Designing a nanobody against a Bacillus RNA-binding protein

The target is an RNA-binding protein from Bacillus sp. V3-13: MFSCHLLSTQQGLISDDIPKVVWDTAEPESIIDIIVKLNLLPSKGEARKMIQNGGIRVNGEKMNDIHSRIAVQGETIIQVGKRKFVKLLGNNQGVN

The starting nanobody, numbered sequentially rather than by an antibody scheme: EVQLVESGGGLVQAGGSLRLSCVASGITIGFSLMAWYRQPPGNERDWVATIHGGATTYADSVKGRFTVSRDNAKNTLYLQMNSLEPEDTATYYCWDNYNAIWGQGTLVTVSS

The predicted pose of the binder on its target:
């Protein structure tokens, strides 16, 4: 039996199973603030711990710096632990 | 104990409407990220819509026909489904992204 929501296609691995959120802020925000706004973790303290433990990835890359800031342009995938994913859809619509 | 319980499913004719409810207990859903998924018979679970705060996002197949809302006083997430098609037949699940939990599902059958 194959894993249903993590079908092992590396490119686009989780694109259709991930909840998508329109992200309408153009300015860079701290990864901690983004995580708490998305309610992926209960507090900034938990987010710091998760980053320090290597549990946060952005577009597949581990975020090791609690002071990291991200400008969401286009699609950005945030992963917390092994099971929590969100795809942020930036305010880059291509035409407007 | 955190639980999500969906309801409101049933048999409906094509073109009809249903409103699904997802009542949360053990958590306050507030402005947390929540989603609706559906699993057609014999198929994988597909994402339908997301709500986070006041913003909503929809799969292309349901845009313009489905609306997500929530009532924080009742700790309940809703899915209003209009212009239903036989292809919308599925078990619909509520997803709480914060706790990574699913509801038990409610079956919607759309007859032609």
């Amino acid at each position: 039996m194959f894993s249903c929501h993590l079908l092992s296609t590396q490119q686009g691995l989780i694109s259709d199973d991930i909840p998508k959120v329109v992200w309408d802020t153009a300015e860079p925000e701290s990864i901690i603030d983004i995580i708490v706004k998305l309610n992926l973790l209960p507090s900034k303290g938990e987010a710091r711990k998760m980053i320090q433990n290597g549990g946060i990835r952005v577009n597949g890359e581990k975020m090791n710096d609690i002071h990291s800031r991200i400008a969401v342009q286009g699609e950005t995938i945030i992963q917390v632990g092994k099971r929590k994913f969100v795809k942020l859809l930036g305010n880059n619509q291509g035409v407007n | 104990e955190v639980q999500l319980v969906e309801s409101g499913g049933g048999l409906v004719q094509a073109g009809g409407s249903l409103r699904l409810s997802c009542v949360a207990s053990g958590i306050t859903i507030g402005f947390s990220l929540m989603a609706w998924y559906r699993q057609p018979p014999g198929n994988e679970r597909d994402w339908v819509a997301t709500i986070h705060g006041g913003a909503t996002t929809y799969a292309d197949s349901v845009k313009g026909r489905f609306t997500v809302s929530r009532d924080n006083a009742k700790n309940t997430l809703y899915l209003q489904m209009n212009s239903l098609e036989p292809e919308d037949t599925a078990t619909y699940y509520c997803w709480d992204n914060y706790n990574a939990i699913w509801g038990q599902g409610t079956l919607v059958t759309v007859s032609s």

All structures and binding outcomes here are computed predictions, so experiments might show something different.

1. Imagine the starting binder with T57S in CDR2. The start has no reliable placement on the target, so Thr57 has no known partners. How would the affinity compare? It is predicted to be higher, and this becomes the best design so far. Ser57 rests against target Val21 and Val22 and hydrogen-bonds to the Val22 backbone. Losing a methyl group probably lets the hydroxyl approach this strand more easily.

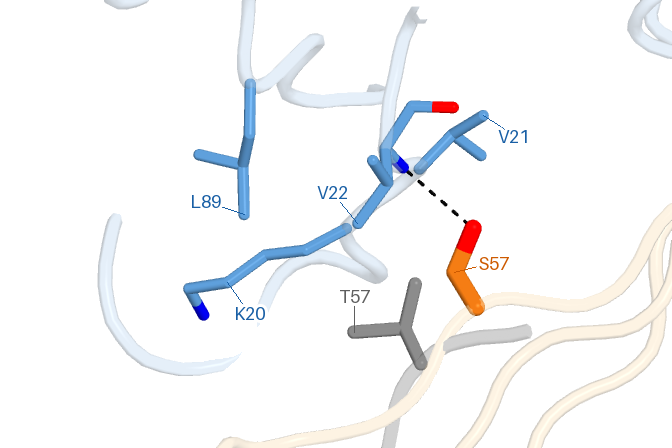
T57S beside target Lys20, Val21 and Val22, with the old side chain gray, the new one orange and target residues blue. Each close-up shows one of several predicted models, with close polar atoms joined by dashes; the discussion ignores those that don't recur across predictions.

2. Binder Ser57 holds target Val21 and Val22, while Tyr98 in CDR3 grazes target Asn39, Leu40, Pro42 and Lys84. Does combining S57Y with Y98A do anything to binding? Yes, predicted binding weakens greatly, and the binder loses its defined position. Crowding at 57 or the missing ring at 98 could be responsible; this trial cannot separate them.

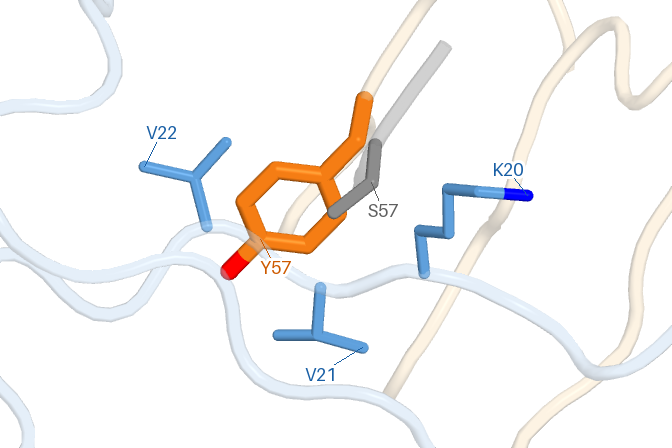
S57Y beside target Lys20, Val21 and Val22.

3. In CDR2, Thr50 hydrogen-bonds to the target's Lys20 backbone, while His52 touches target Val21 and Leu38 and bonds to the Lys37 backbone. Do T50S and H52R together sacrifice binding strength? Yes, much of the predicted strength goes, and no dependable complex forms. The shorter serine or the long, charged arginine may disturb those bonds, but neither can be blamed alone.

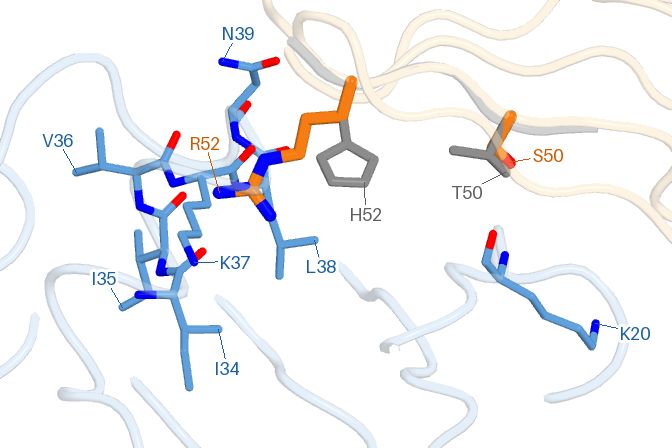
T50S and H52R overlaid on the earlier design's pose, near target Lys20, Lys37 and Leu38.

4. Imagine the best design so far with only Y98L, replacing the ring that brushes target Asn39, Leu40, Pro42 and Lys84. How would its affinity compare? Predicted affinity is far lower, with no trustworthy placement. The tyrosine's light contacts do not explain so large a loss.

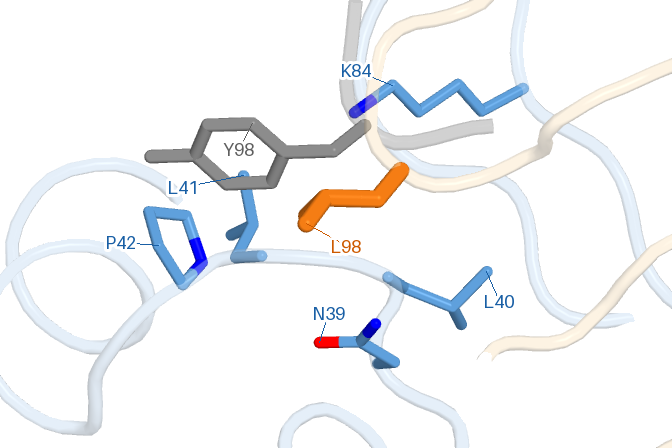
Y98L near target Asn39, Leu40, Pro42 and Lys84.

5. Leu33 in CDR1 lies against target Pro19 and Val86. Does L33N affect binding at all? Yes, modelled binding is much weaker, and the docking becomes uncertain. Asparagine is close to leucine in size, but its polar amide is probably a poor partner for these nonpolar side chains.

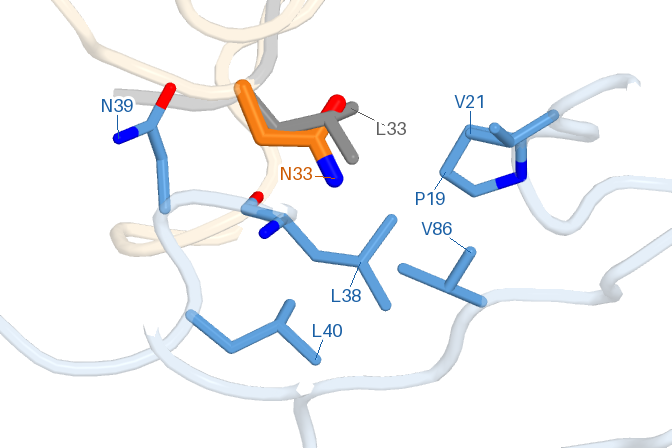
L33N overlaid on the earlier design's pose, near target Pro19, Leu40 and Val86.

6. In CDR3, Trp95 and Asn97 both touch target Pro19, and Asn97 hydrogen-bonds to the target's Phe85 backbone. Does pairing W95L with N97I cost binding strength? Yes, the predicted cost is large, and no clear binding mode remains. Leucine offers less surface than tryptophan, and the isoleucine side chain cannot hydrogen-bond, so either mutation might contribute.

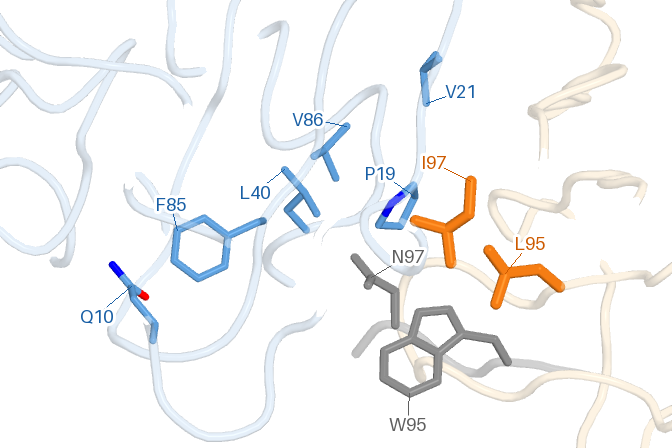
W95L and N97I near target Pro19, Leu40 and Phe85.

7. Imagine G30D in CDR1, where the glycine has no lasting contact with the target. How would affinity compare with the best design so far? It is computed to be far lower, with the binder's position unresolved. Contacts offer no explanation, though the loop may need glycine's flexibility or tolerate a charge poorly.

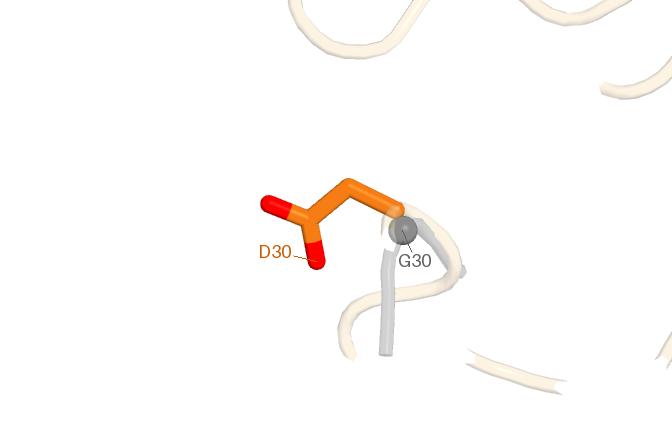
G30D overlaid on the earlier design's pose, with no target residue close enough to draw.

8. Binder Gly54 has no persistent partner, while Asn97 touches target Pro19 and bonds to the Phe85 backbone. Do G54T and N97F together change binding? Yes, they strengthen predicted binding, and both are kept. Phe97 nestles among target Leu40, Val80, Lys84 and Phe85, while Thr54 makes no stable contact. Binder Tyr98 gains a backbone hydrogen bond to target Lys84, and binder Leu33 lets go of target Val86. Burying a ring in this largely nonpolar patch is a plausible benefit, although neither mutation is tested alone.

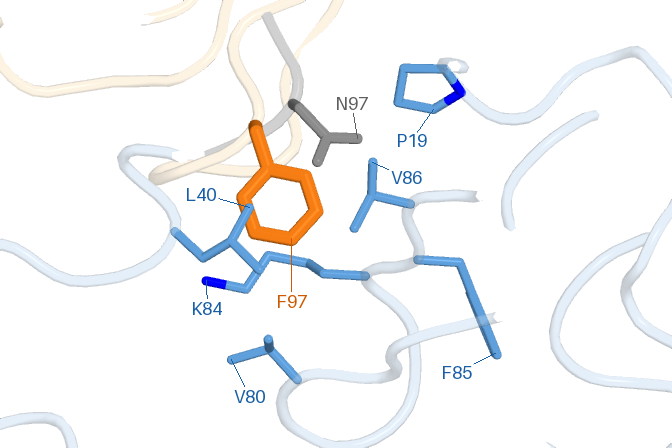
N97F among target Leu40, Val80, Lys84 and Phe85.

9. Gly53, next to His52 in CDR2, only skims target Asn39. Does G53R sacrifice binding strength? Yes, predicted strength falls steeply, and the complex is no longer well defined. One lost light contact explains little; with its present neighbours, the loop may be unable to accommodate an arginine.

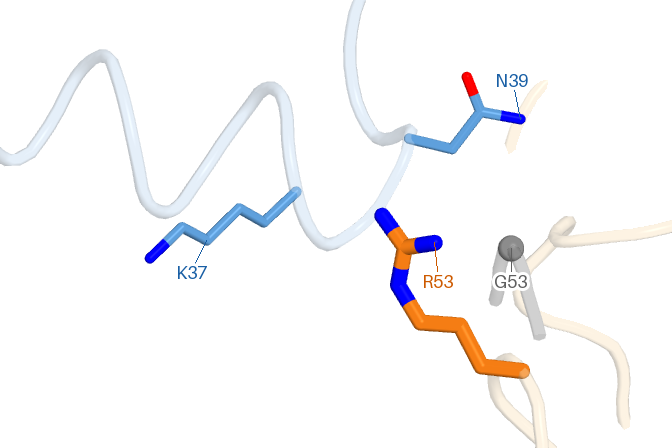
G53R near target Lys37 and Asn39.

10. Binder Leu33 now touches target Pro19 and Leu40, and its backbone hydrogen-bonds to that of target Asn39. Imagine a version differing only by L33V. How would its affinity compare? Expected affinity is far lower, and no convincing arrangement emerges. Valine is nonpolar too, but shorter and branched nearer the backbone, suggesting that leucine's reach and shape matter.

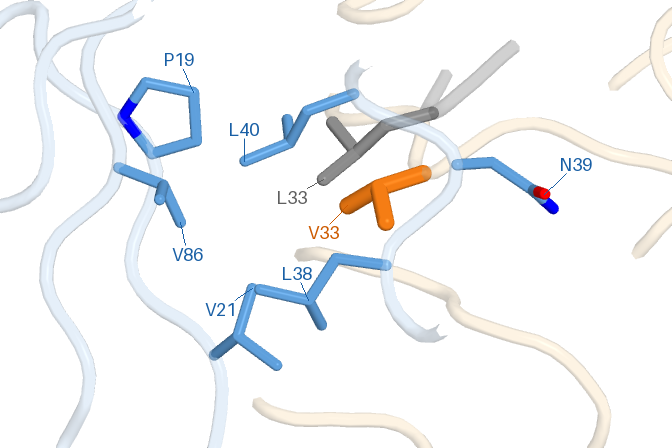
L33V near target Pro19, Asn39 and Leu40.

11. Binder Tyr98 leans on target Leu41 and makes a backbone hydrogen bond to target Lys84. Does Y98F do anything to binding? Yes, it greatly weakens predicted binding. The binder shifts, and Phe98 keeps the backbone bond but meets target Pro42 instead of Leu41. The hydroxyl may help seat the ring, though no specific bond accounts for that.

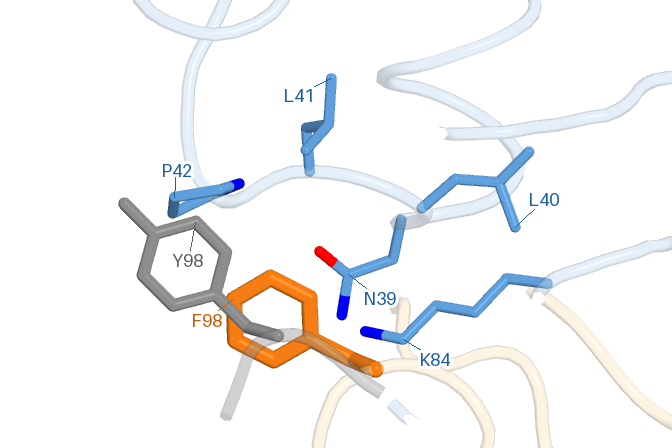
Y98F near target Leu41, Pro42 and Lys84.

12. Binder Ser57 sits against target Val21 and Val22, bonded to the Val22 backbone. Does S57R give up binding strength? Yes, a great deal in the prediction, which cannot place the binder reliably. A long, charged side chain probably fits badly where serine lies so close to the strand.

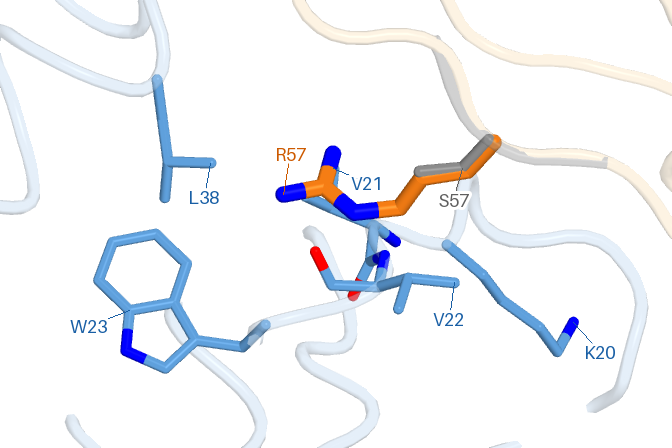
S57R overlaid on the earlier design's pose, near target Val21, Val22 and Trp23.

13. Imagine F97Y, adding a hydroxyl to the binder ring that contacts target Leu40, Val80, Lys84 and Phe85. How would affinity compare? Modelled affinity is far lower, with no settled docking. The hydroxyl may crowd this patch or be buried without a hydrogen-bond partner.

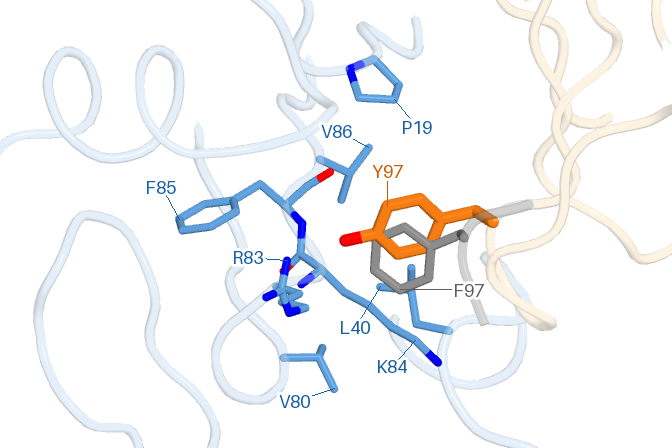
F97Y among target Leu40, Val80, Lys84 and Phe85.

14. Binder His52 contacts target Val21, Leu38 and Asn39 and hydrogen-bonds to the Lys37 backbone. Does H52T affect binding at all? Yes, predicted binding strengthens, and the mutation is carried forward. Thr52 itself touches only target Leu38, but binder Leu33 gains packing against target Asn39, and binder Thr50 against target Val21. The smaller side chain may let its neighbours settle closer.

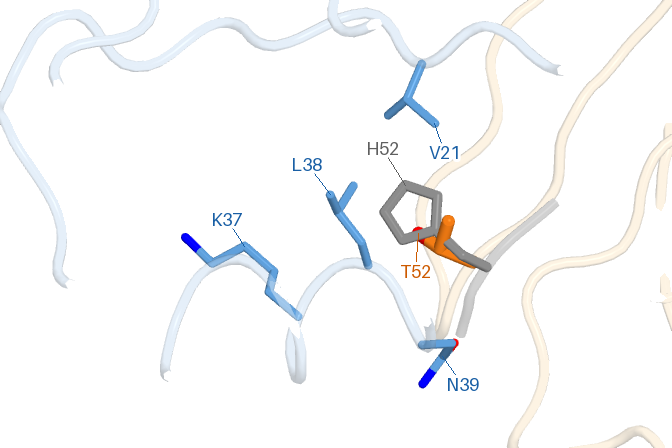
H52T near target Val21, Lys37, Leu38 and Asn39.

15. Binder Thr50 bonds to the target's Lys20 backbone and now touches Val21 as well. Does T50R sacrifice binding strength? Yes, computed strength drops sharply, leaving no credible complex. Arginine is probably too long to reproduce threonine's close approach to the strand.

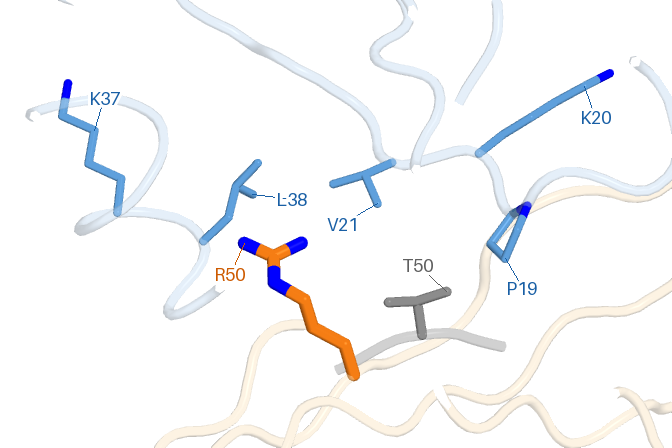
T50R near target Pro19, Lys20 and Val21.

16. Binder Gly53 now makes a backbone hydrogen bond to target Asn39. Imagine G53R on the best design so far. How would its affinity compare? Predicted affinity is higher, and the mutation is kept. Arg53 retains that bond, lies along target Val36 and Lys37, and hydrogen-bonds to both their backbones. Binder Gly30 gains a backbone bond to target Asn39, while binder Thr52 and Thr54 reach target Val21 and Lys37, respectively. Only H52T separates this variant from that of trial 9, so the smaller neighbour probably makes room for arginine against the target helix.

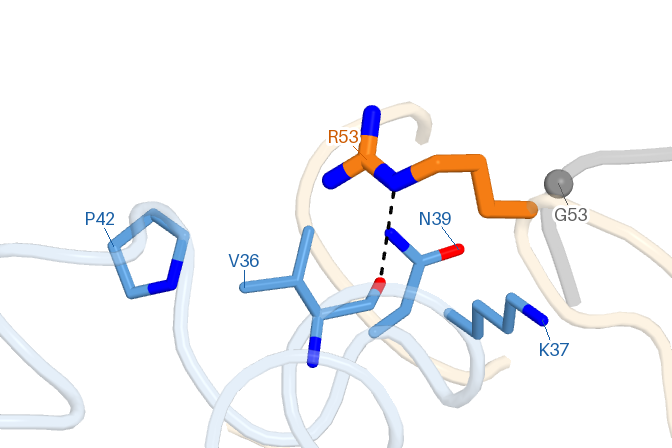
G53R near target Val36, Lys37 and Asn39.

17. Binder Thr50 still bonds to the target's Lys20 backbone and touches Val21. Does T50I do anything to binding? Yes, it is predicted to weaken it severely. Ile50 contacts target Pro19, Lys20 and Val21, but the hydrogen bond is gone. Extra nonpolar contact apparently cannot make up for leaving a backbone group without its partner.

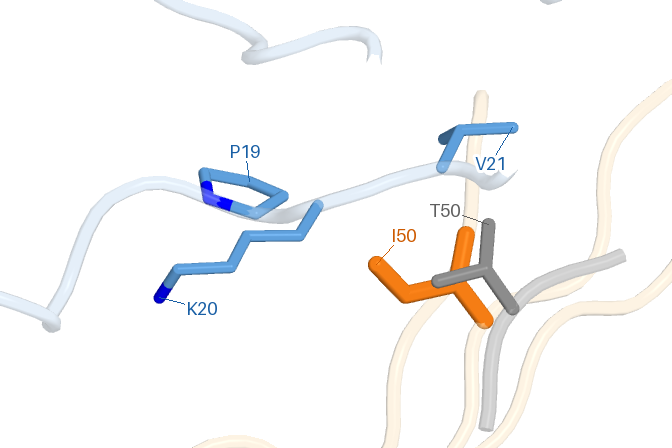
T50I beside target Pro19, Lys20 and Val21.

18. Binder Ser57 remains against target Val21 and Val22, with its bond to the Val22 backbone. Does S57Y alone cost binding strength? Yes, the predicted loss is large, and the binder's placement becomes unreliable. With threonine and arginine also faring worse than serine, this site seems to have room only for a small side chain.

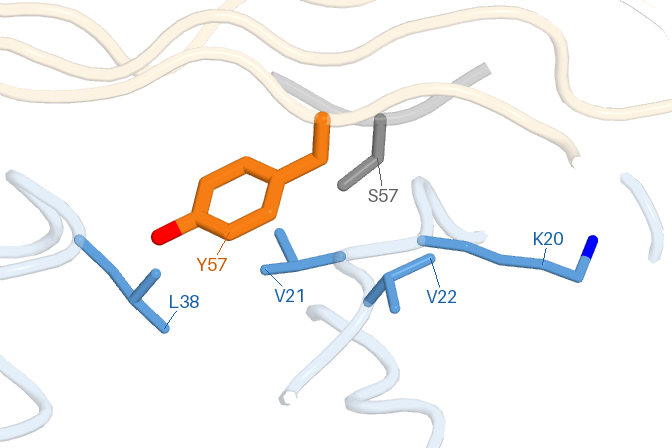
S57Y near target Val21, Val22 and Leu38.

19. In CDR1, Phe31 rests on target Pro42, while Leu33 touches target Pro19 and Asn39 and shares a backbone hydrogen bond with the latter. Imagine F31L together with L33T. How would affinity compare? It is expected to be far lower, with no well-defined complex. Both mutations trim nonpolar surface that probably covers the prolines, but their separate effects are unknown.

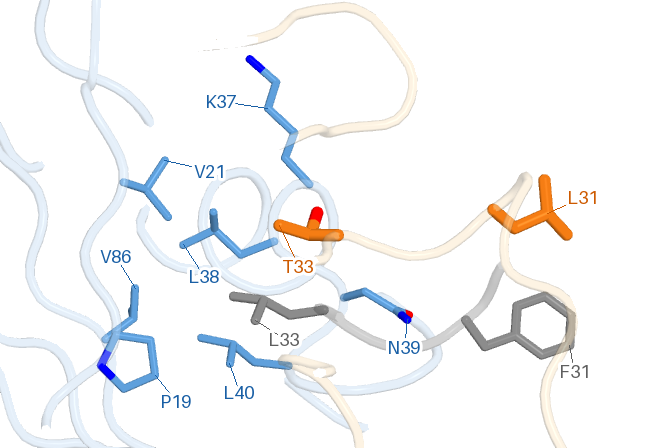
F31L and L33T near target Pro19, Asn39 and Leu40.

The best design overall comes from trial 16. It carries H52T, G53R, G54T, T57S and N97F, has a confidently modelled interface, and is predicted to bind far better than the start.

Its sequence is: EVQLVESGGGLVQAGGSLRLSCVASGITIGFSLMAWYRQPPGNERDWVATITRTATSYADSVKGRFTVSRDNAKNTLYLQMNSLEPEDTATYYCWDFYNAIWGQGTLVTVSS

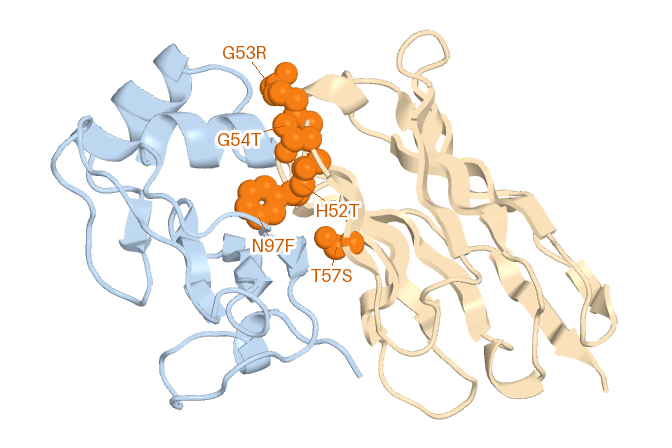
The final complex, with the target pale blue, the binder pale orange and side chains that differ from the start as orange spheres.

The predictions favor a binder that hydrogen-bonds to the target's exposed backbone and covers the nonpolar patches nearby. Along the target strand from Lys20 to Val22, they favor small hydroxyl-bearing residues, the binder's Thr50 and Ser57. At the target helix from Val36 to Leu38, they favor compact Thr52 with Arg53, both bonding to backbone in the final design, and Thr54 alongside. The arginine helps beside Thr52 and hurts beside His52.

For nonpolar contact, they favor binder Phe97 among target Leu40, Val80, Lys84 and Phe85, binder Leu33 against target Pro19 and Asn39, and binder Tyr98 over target Leu41 and Pro42, with binder Phe31 also meeting that proline. The framework adds contacts that no trial tests: Tyr37 with target Asp17, Trp47 with target Pro19 and Lys20, and Arg70 with target Asn39.

In the binder, the predictions argue against bulk at 57, arginine or isoleucine at 50, a shorter or polar residue at 33, and aspartate at 30. They also keep the two CDR3 rings distinct, favoring phenylalanine without a hydroxyl at 97 and tyrosine with one at 98.